The target is a cysteine-rich CPCC domain-containing protein from Spirosomataceae. Its binding site spans strands, loops and helical residues, combining aromatic and acidic side chains with a glycine-rich stretch of backbone.

Target sequence: MTKYTCPCCGYRTMDLGPGHYEICPVCFWEDDPIQKQNPNYDGGANKVSLRAGQQNFINFGACEEDMRVYTRPPNNEELRDVDWRQLN

Starting nanobody (VHH): QVQLQESGGGLVQAGDSLRLSCTTSGSTVSDYRMGWFRQAPGEEREFGASINRSGNTMYADSVKGRFTISRDNAKNTVYLQMNSLKAEDTAVYYCAATKSGGKPYAELYDYWGQGTQVTVSS

Predicted starting complex, target first:
């Protein structure tokens, strides 16, 4: 089946469509629909906002520093979405 | 408000299996991240396993490969299948629930059961 793009790291890792609270195995972002709709909101399933999580992934490979121990690199089937962009 | 009740604890020997159950009432189990924590005498409550609203699971390294968390939405029940039990698994096991961020952080879980004793003799 088609994999959906993780909004935090940009890899196609998600089995479910948006807003189902699925955890990305690469960056460990939990797909909270409120945080996706409000990218500066840090009070949801993740302890950082989506915007901060994207920058954290760039900086150290995880959406949250404490989640680094749970992350892994994308595998060969988890391609980077060419249309994904980091939020400004 | 959700209420949680654990069952299935007991005294077993090392190498045995047990299955714990956590029945929810007052709300639907699928609306929550559910977790199992454990506490040995004189120690802090320790994360064991969790299952989020979408069915993603997490495990502490000490139980990974031996414990399996699962959920039966029709029965409003969460299970912890514990295989290859060791004396170090002896603890009171707590079921917990949260609607918000509840990764392996006990302080982020809003609702707790009363606990069920698991004792593993060597």
């Amino acid at each position: 089946m088609t994999k959906y793009t993780c909004p935090c790291c940009g890899y196609r890792t998600m089995d479910l469509g948006p807003g189902h609270y699925e955890i990305c195995p690469v960056c460990f972002w939990e797909d909270d629909p409120i945080q996706k709709q409000n990218p500066n909101y840090d009070g949801g399933a993740n302890k950082v906002s989506l915007r901060a999580g994207q920058q954290n992934f760039i900086n150290f490979g995880a959406c949250e520093e404490d989640m680094r121990v749970y992350t892994r690199p994308p595998n060969n089937e988890e391609l980077r979405d060419v249309d994904w962009r980091q939020l400004n | 408000q959700v209420q949680l009740q654990e069952s299935g604890g007991g005294l077993v020997q090392a190498g045995d299996s047990l299955r714990l159950s956590c029945t929810t009432s007052g709300s639907t189990v699928s609306d929550y991240r559910m977790g199992w924590f454990r506490q040995a005498p004189g120690e802090e409550r320790e994360f064991g396993a969790s299952i989020n609203r979408s069915g993603n699971t997490m495990y502490a390294d000490s139980v990974k490969g031996r414990f399996t968390i699962s959920r039966d939405n029709a029965k409003n029940t969460v299970y912890l299948q514990m295989n290859s039990l060791k004396a170090e698994d002896t603890a009171v096991y707590y079921c917990a629930a949260t609607k918000s961020g509840g990764k392996p952080y006990a302080e982020l879980y809003d609702y707790w059961g009363q606990g069920t004793q698991v004792t593993v003799s060597s």

Numbering is sequential along each chain and follows no antibody scheme. All structures and binding outcomes come from computational prediction, not measurement. In the starting model, binder R33 (CDR1) forms a salt bridge with target E30, while binder S54 (CDR2) and K103 (CDR3) rest against target Y21 and F28, respectively.

## Trial 1: S100->R

S100->R in CDR3 is predicted to weaken binding. The serine only grazes target A45, and the variant cannot be placed reliably, so contacts do not explain the loss. The starting design remains the parent sequence.

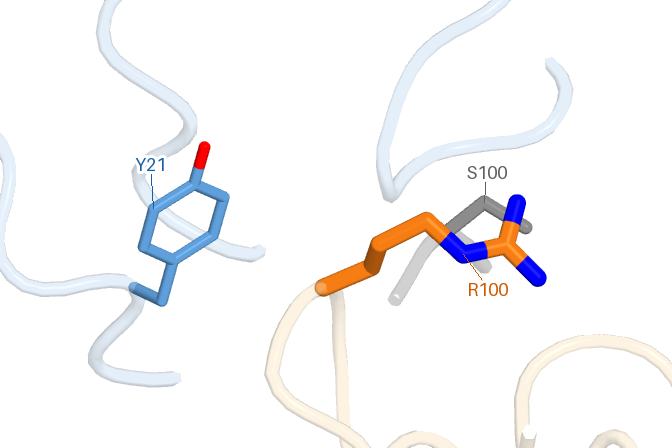
S100->R with target Y21, in the close-up colours of gray for the old side chain, orange for the new and blue for the target. Each close-up shows one of several predicted models, with close polar atoms joined by dashes; the discussion ignores those that don't recur across predictions.

## Trial 2: S54->I

S54->I in CDR2 is predicted to be deleterious and is discarded. Serine lies against target Y21, whereas the variant has no dependable binding mode. A branched side chain may be too bulky here.

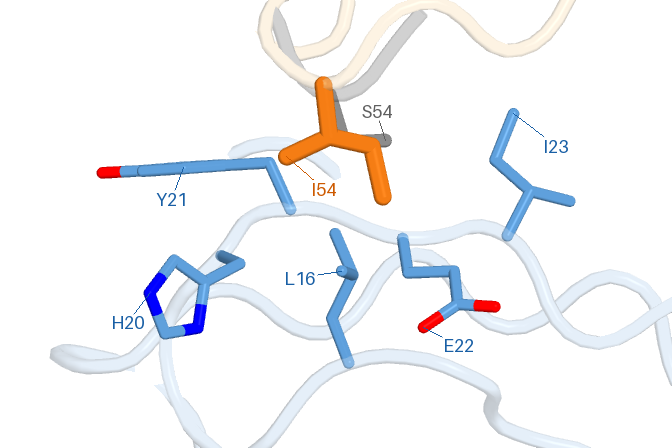
S54->I overlaid on the parent pose, with target L16 and H20 to I23.

## Trial 3: K103->N

With K103->N in CDR3, predicted affinity decreases sharply, so lysine stays. The variant's placement is uncertain, but asparagine lacks both the long chain that meets target F28 and a positive charge, which probably suits this acidic region.

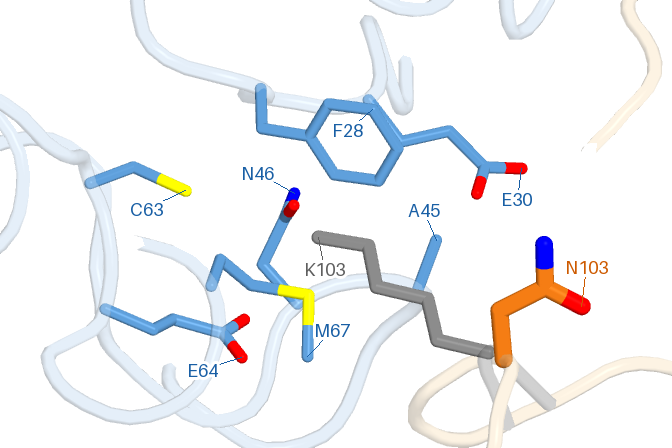
K103->N overlaid on the parent pose, with target F28, E30, N46 and E64.

## Trial 4: S54->A

S54->A is predicted to strengthen binding and enters the parent sequence. Alanine only brushes target L16, H20, Y21 and E22, but the nanobody shifts. Binder N52 now meets target E30, binder Y105 meets target K47, and binder G101 forms a backbone-to-backbone hydrogen bond with target G44. The small side chain may allow better seating overall.

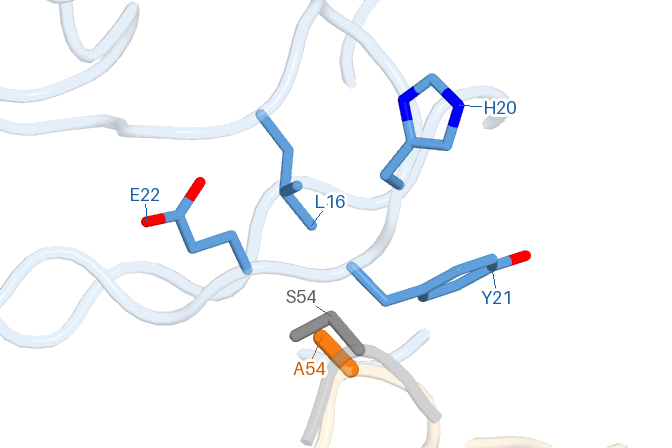
S54->A with target L16, H20, Y21 and E22.

## Trial 5: K103->R

K103->R is expected to hurt binding and is not kept. Both side chains hydrogen-bond to target N46 and the F28 backbone, and arginine adds salt bridges to target E30 and E64 and contact with M67. These apparently favorable interactions leave the outcome unexplained.

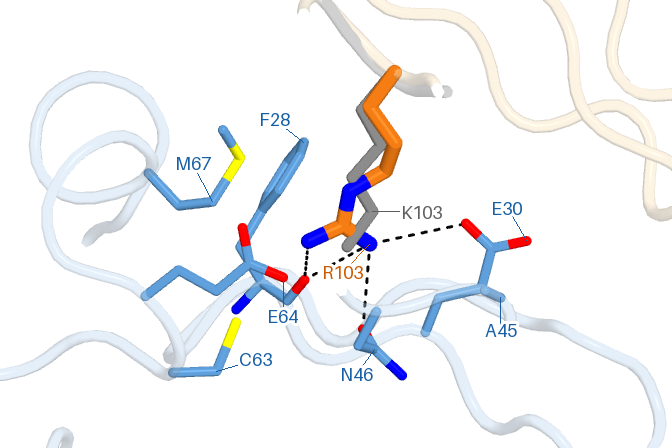
K103->R with target F28, E30, N46, E64 and M67.

## Trial 6: G101->Y

G101->Y in CDR3 is predicted to be strongly deleterious, and glycine is retained. Its backbone bonds to that of target G44, an approach that may leave no room for a ring. No reliable model of the variant complex is available to confirm this.

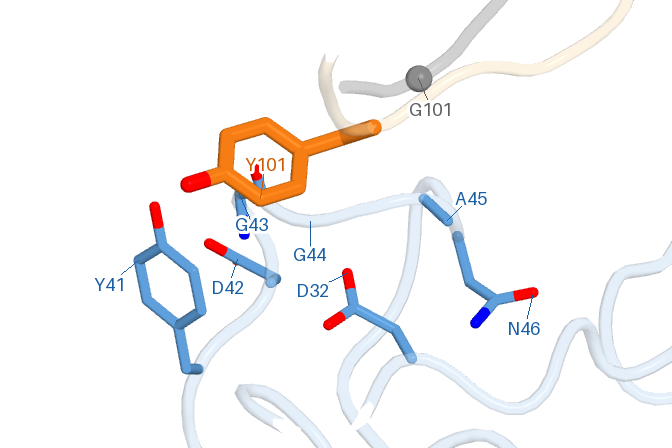
G101->Y overlaid on the parent pose, with target D32 and Y41 to N46.

## Trial 7: S100->R

S100->R, now alongside binder A54, is predicted to weaken binding greatly. Serine hydrogen-bonds to the target G43 backbone and sits against G44, whereas arginine merely skims target G43 to A45. Losing that hold plausibly explains the decrease. The parent sequence is unchanged.

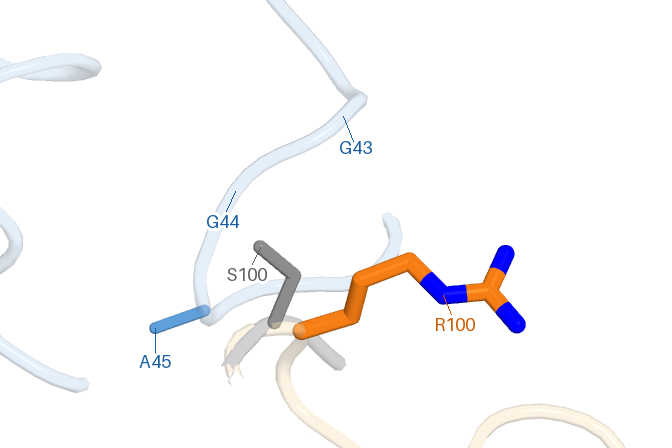
S100->R with target G43, G44 and A45.

## Trial 8: R33->H, N56->D, S100->R, L108->Y

Together, R33->H (CDR1), N56->D (CDR2), S100->R and L108->Y (both CDR3) are predicted to be beneficial, and all are carried forward. Binder position 33 trades its salt bridge with target E30 for contact with Y21. Binder D56 preserves the packing and backbone hydrogen bond at target I23. Binder R100 now lies against target G44 and bonds to its backbone. Where leucine scarcely reaches target K47, binder Y108 contacts target A45 and K47 and bonds to the A45 backbone.

Elsewhere, a hydrogen bond from the binder G102 backbone to target E30 appears, and the one between binder G101 and target G44 disappears. No single mutation can be credited, although the fit of arginine at 100 seems to depend on context.

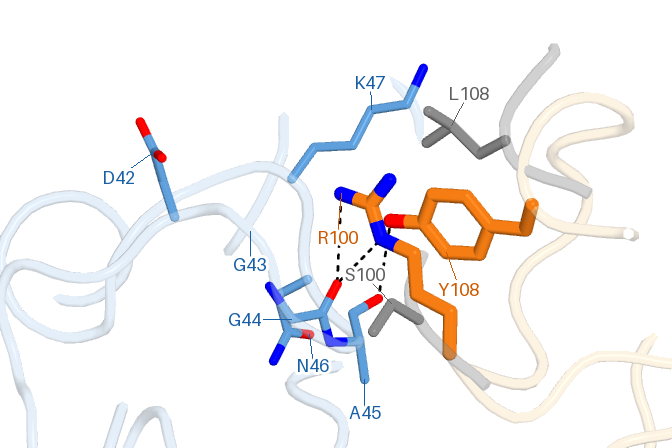
S100->R and L108->Y with target D42 to K47.

## Trial 9: M58->I

Predicted affinity increases with M58->I in CDR2, which joins the parent sequence. Isoleucine keeps methionine's contacts with target F28 and Y70 and adds I23, suggesting that its branched shape better fills this hydrophobic patch. Binder K103 also gains contact with target F28.

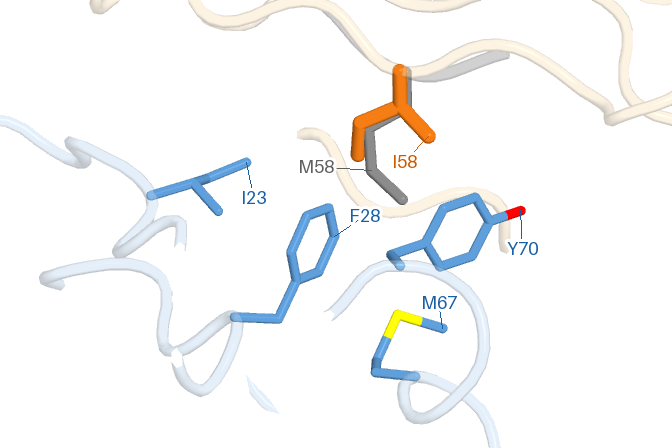
M58->I with target I23, F28, M67 and Y70.

## Trial 10: T98->S, K103->R

The CDR3 variant carrying T98->S and K103->R is predicted to bind more tightly and becomes the parent sequence. Neither residue at 98 touches the target consistently. Arginine retains lysine's bonds to target F28, N46 and E64 and adds a salt bridge to E30, while binder Y105 gains a hydrogen bond to target D66. Arginine makes the same contacts in trial 5, so the reversal may reflect T98->S or the intervening mutations.

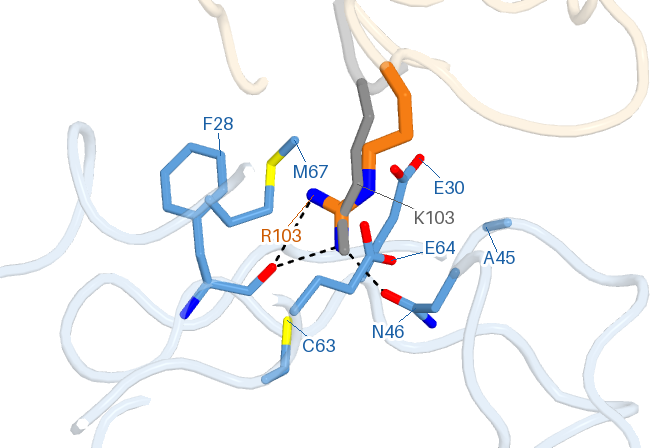
K103->R with target F28, E30, N46, E64 and M67.

## Trial 11: Y59->S

Y59->S in CDR2 is predicted to be neutral and is not adopted. Either residue makes only glancing contact with target Y70, so the binder's ring probably contributes little.

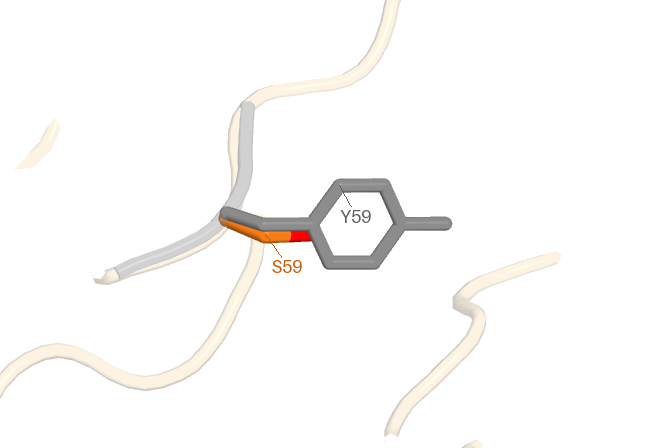
Y59->S, with no target residue near enough to draw.

## Trial 12: N52->S

N52->S in CDR2 is expected to hurt binding and is rejected. Asparagine hydrogen-bonds to target E30 and the Y21 backbone. Serine makes neither bond and is presumably too short to bridge them.

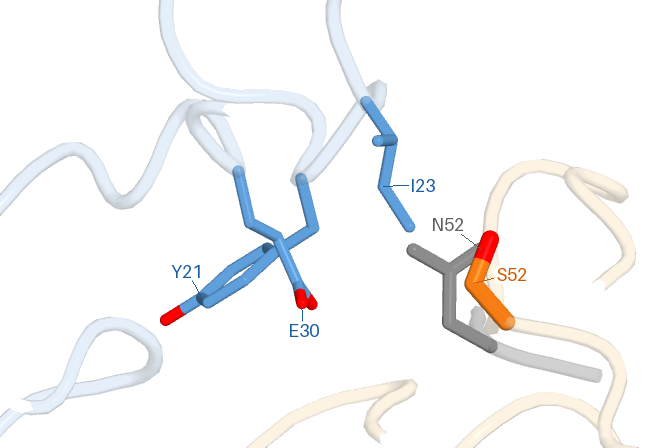
N52->S with target Y21, I23 and E30.

## Trial 13: Y105->W, Y108->W

Y105->W and Y108->W in CDR3 leave predicted affinity about the same, and both tyrosines stay. Binder W105 replaces hydrogen bonds to target E64 and D66 with packing, while binder W108 still bonds to the target A45 backbone. Binder E107 loses its salt bridge to target K47. The larger rings may offset the lost polar interactions.

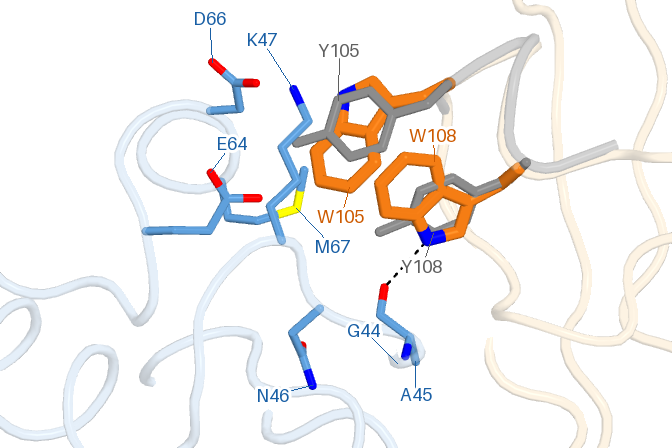
Y105->W and Y108->W with target A45, K47, E64, D66 and M67.

## Trial 14: H33->M, R100->N

The variant with H33->M and R100->N is predicted to bind much more weakly and is discarded. Methionine loses histidine's contact with target Y21. Asparagine still touches target G44 but lacks the hydrogen bonds that binder R100 makes along the target G43 to A45 backbone. Bonds from binder G102, Y105 and E107 also disappear, suggesting wider loosening of CDR3. Either mutation, or both, could be responsible.

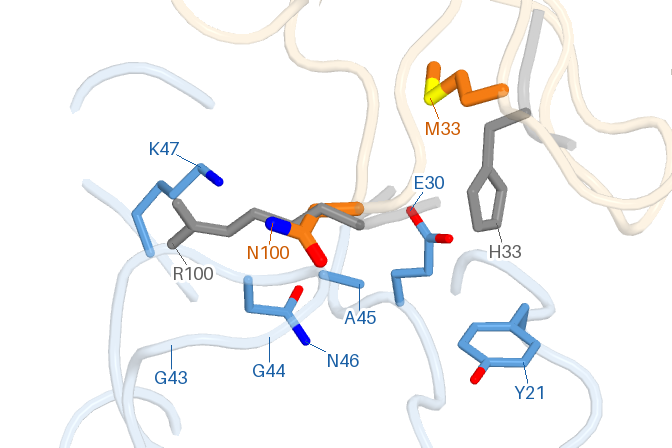
H33->M and R100->N with target Y21, E30 and G43 to K47.

## Trial 15: Y108->I

Y108->I is predicted to be neutral, and the parent sequence stands. Isoleucine still touches target A45 but loses the hydrogen bond there and the contact with target K47. Binder R100 also loses its bonds to target G43 and G44. New packing of binder R103 and P104 against target E30 and Y70, respectively, may compensate.

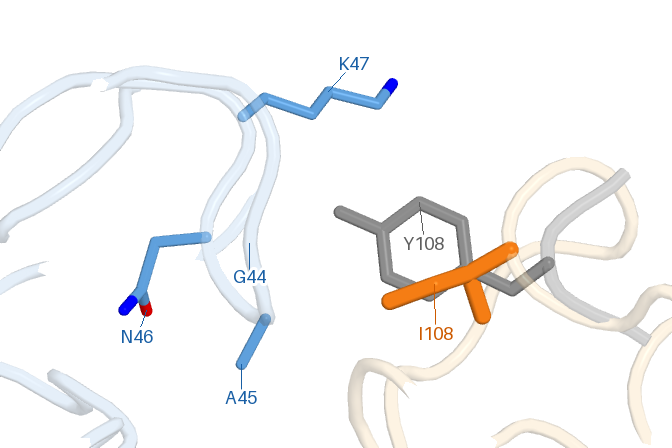
Y108->I with target G44 to K47.

## Trial 16: A54->L

A54->L is predicted to weaken binding, so alanine remains. Leucine makes fuller contact with target L16, Y21 and E22, but binder G102 and Y105 lose hydrogen bonds to target E30 and D66, respectively. As with isoleucine, bulk here may disturb the nanobody's seating.

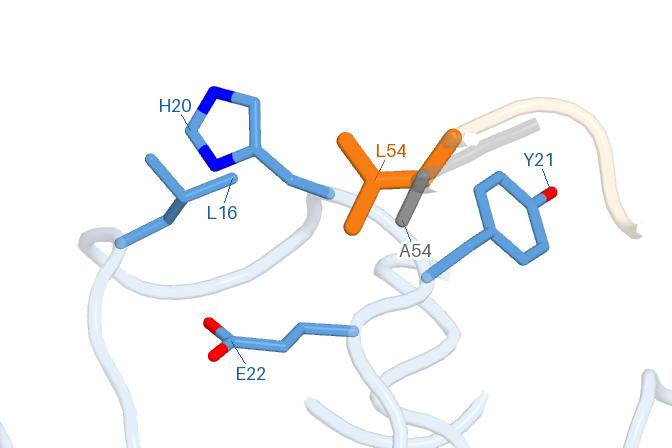
A54->L with target L16, H20, Y21 and E22.

## Final design and target preferences

The best design, from trial 10, is predicted to bind far more tightly than the starting nanobody, with a confidently modelled interface. It carries R33->H, S54->A, N56->D, M58->I, T98->S, S100->R, K103->R and L108->Y.

Final sequence: QVQLQESGGGLVQAGDSLRLSCTTSGSTVSDYHMGWFRQAPGEEREFGASINRAGDTIYADSVKGRFTISRDNAKNTVYLQMNSLKAEDTAVYYCAASKRGGRPYAEYYDYWGQGTQVTVSS

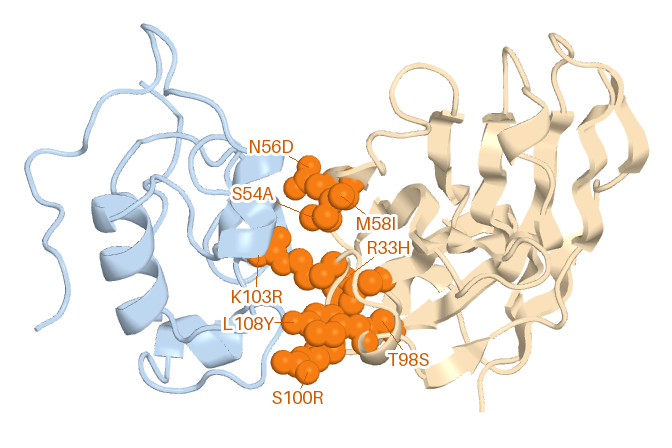
The final complex, with the target pale blue, the binder pale orange and side chains that differ from the start as orange spheres.

The predictions favor a long, cationic side chain at binder position 103, reaching target E30 and E64, and hydrogen bonding from binder position 100 to the target G43 to A45 backbone. Arginine fills both roles in the final design, although each arginine mutation is predicted to hurt when made alone in earlier backgrounds. Binder position 105 accepts either aromatic residue tested against target K47 and M67, position 108 tolerates aromatic or aliphatic bulk, and position 59 appears to matter little.

Along the target strands, the models favor an amide at binder position 52 bridging target Y21 and E30, and a branched hydrophobe at binder position 58 against target F28 and Y70. Binder H33 and D56 engage target Y21 and I23, though neither is tested alone. The predictions argue against bulk at binder positions 54 and 101, where alanine and glycine fare best, and against shortening the side chains at 52 and 103.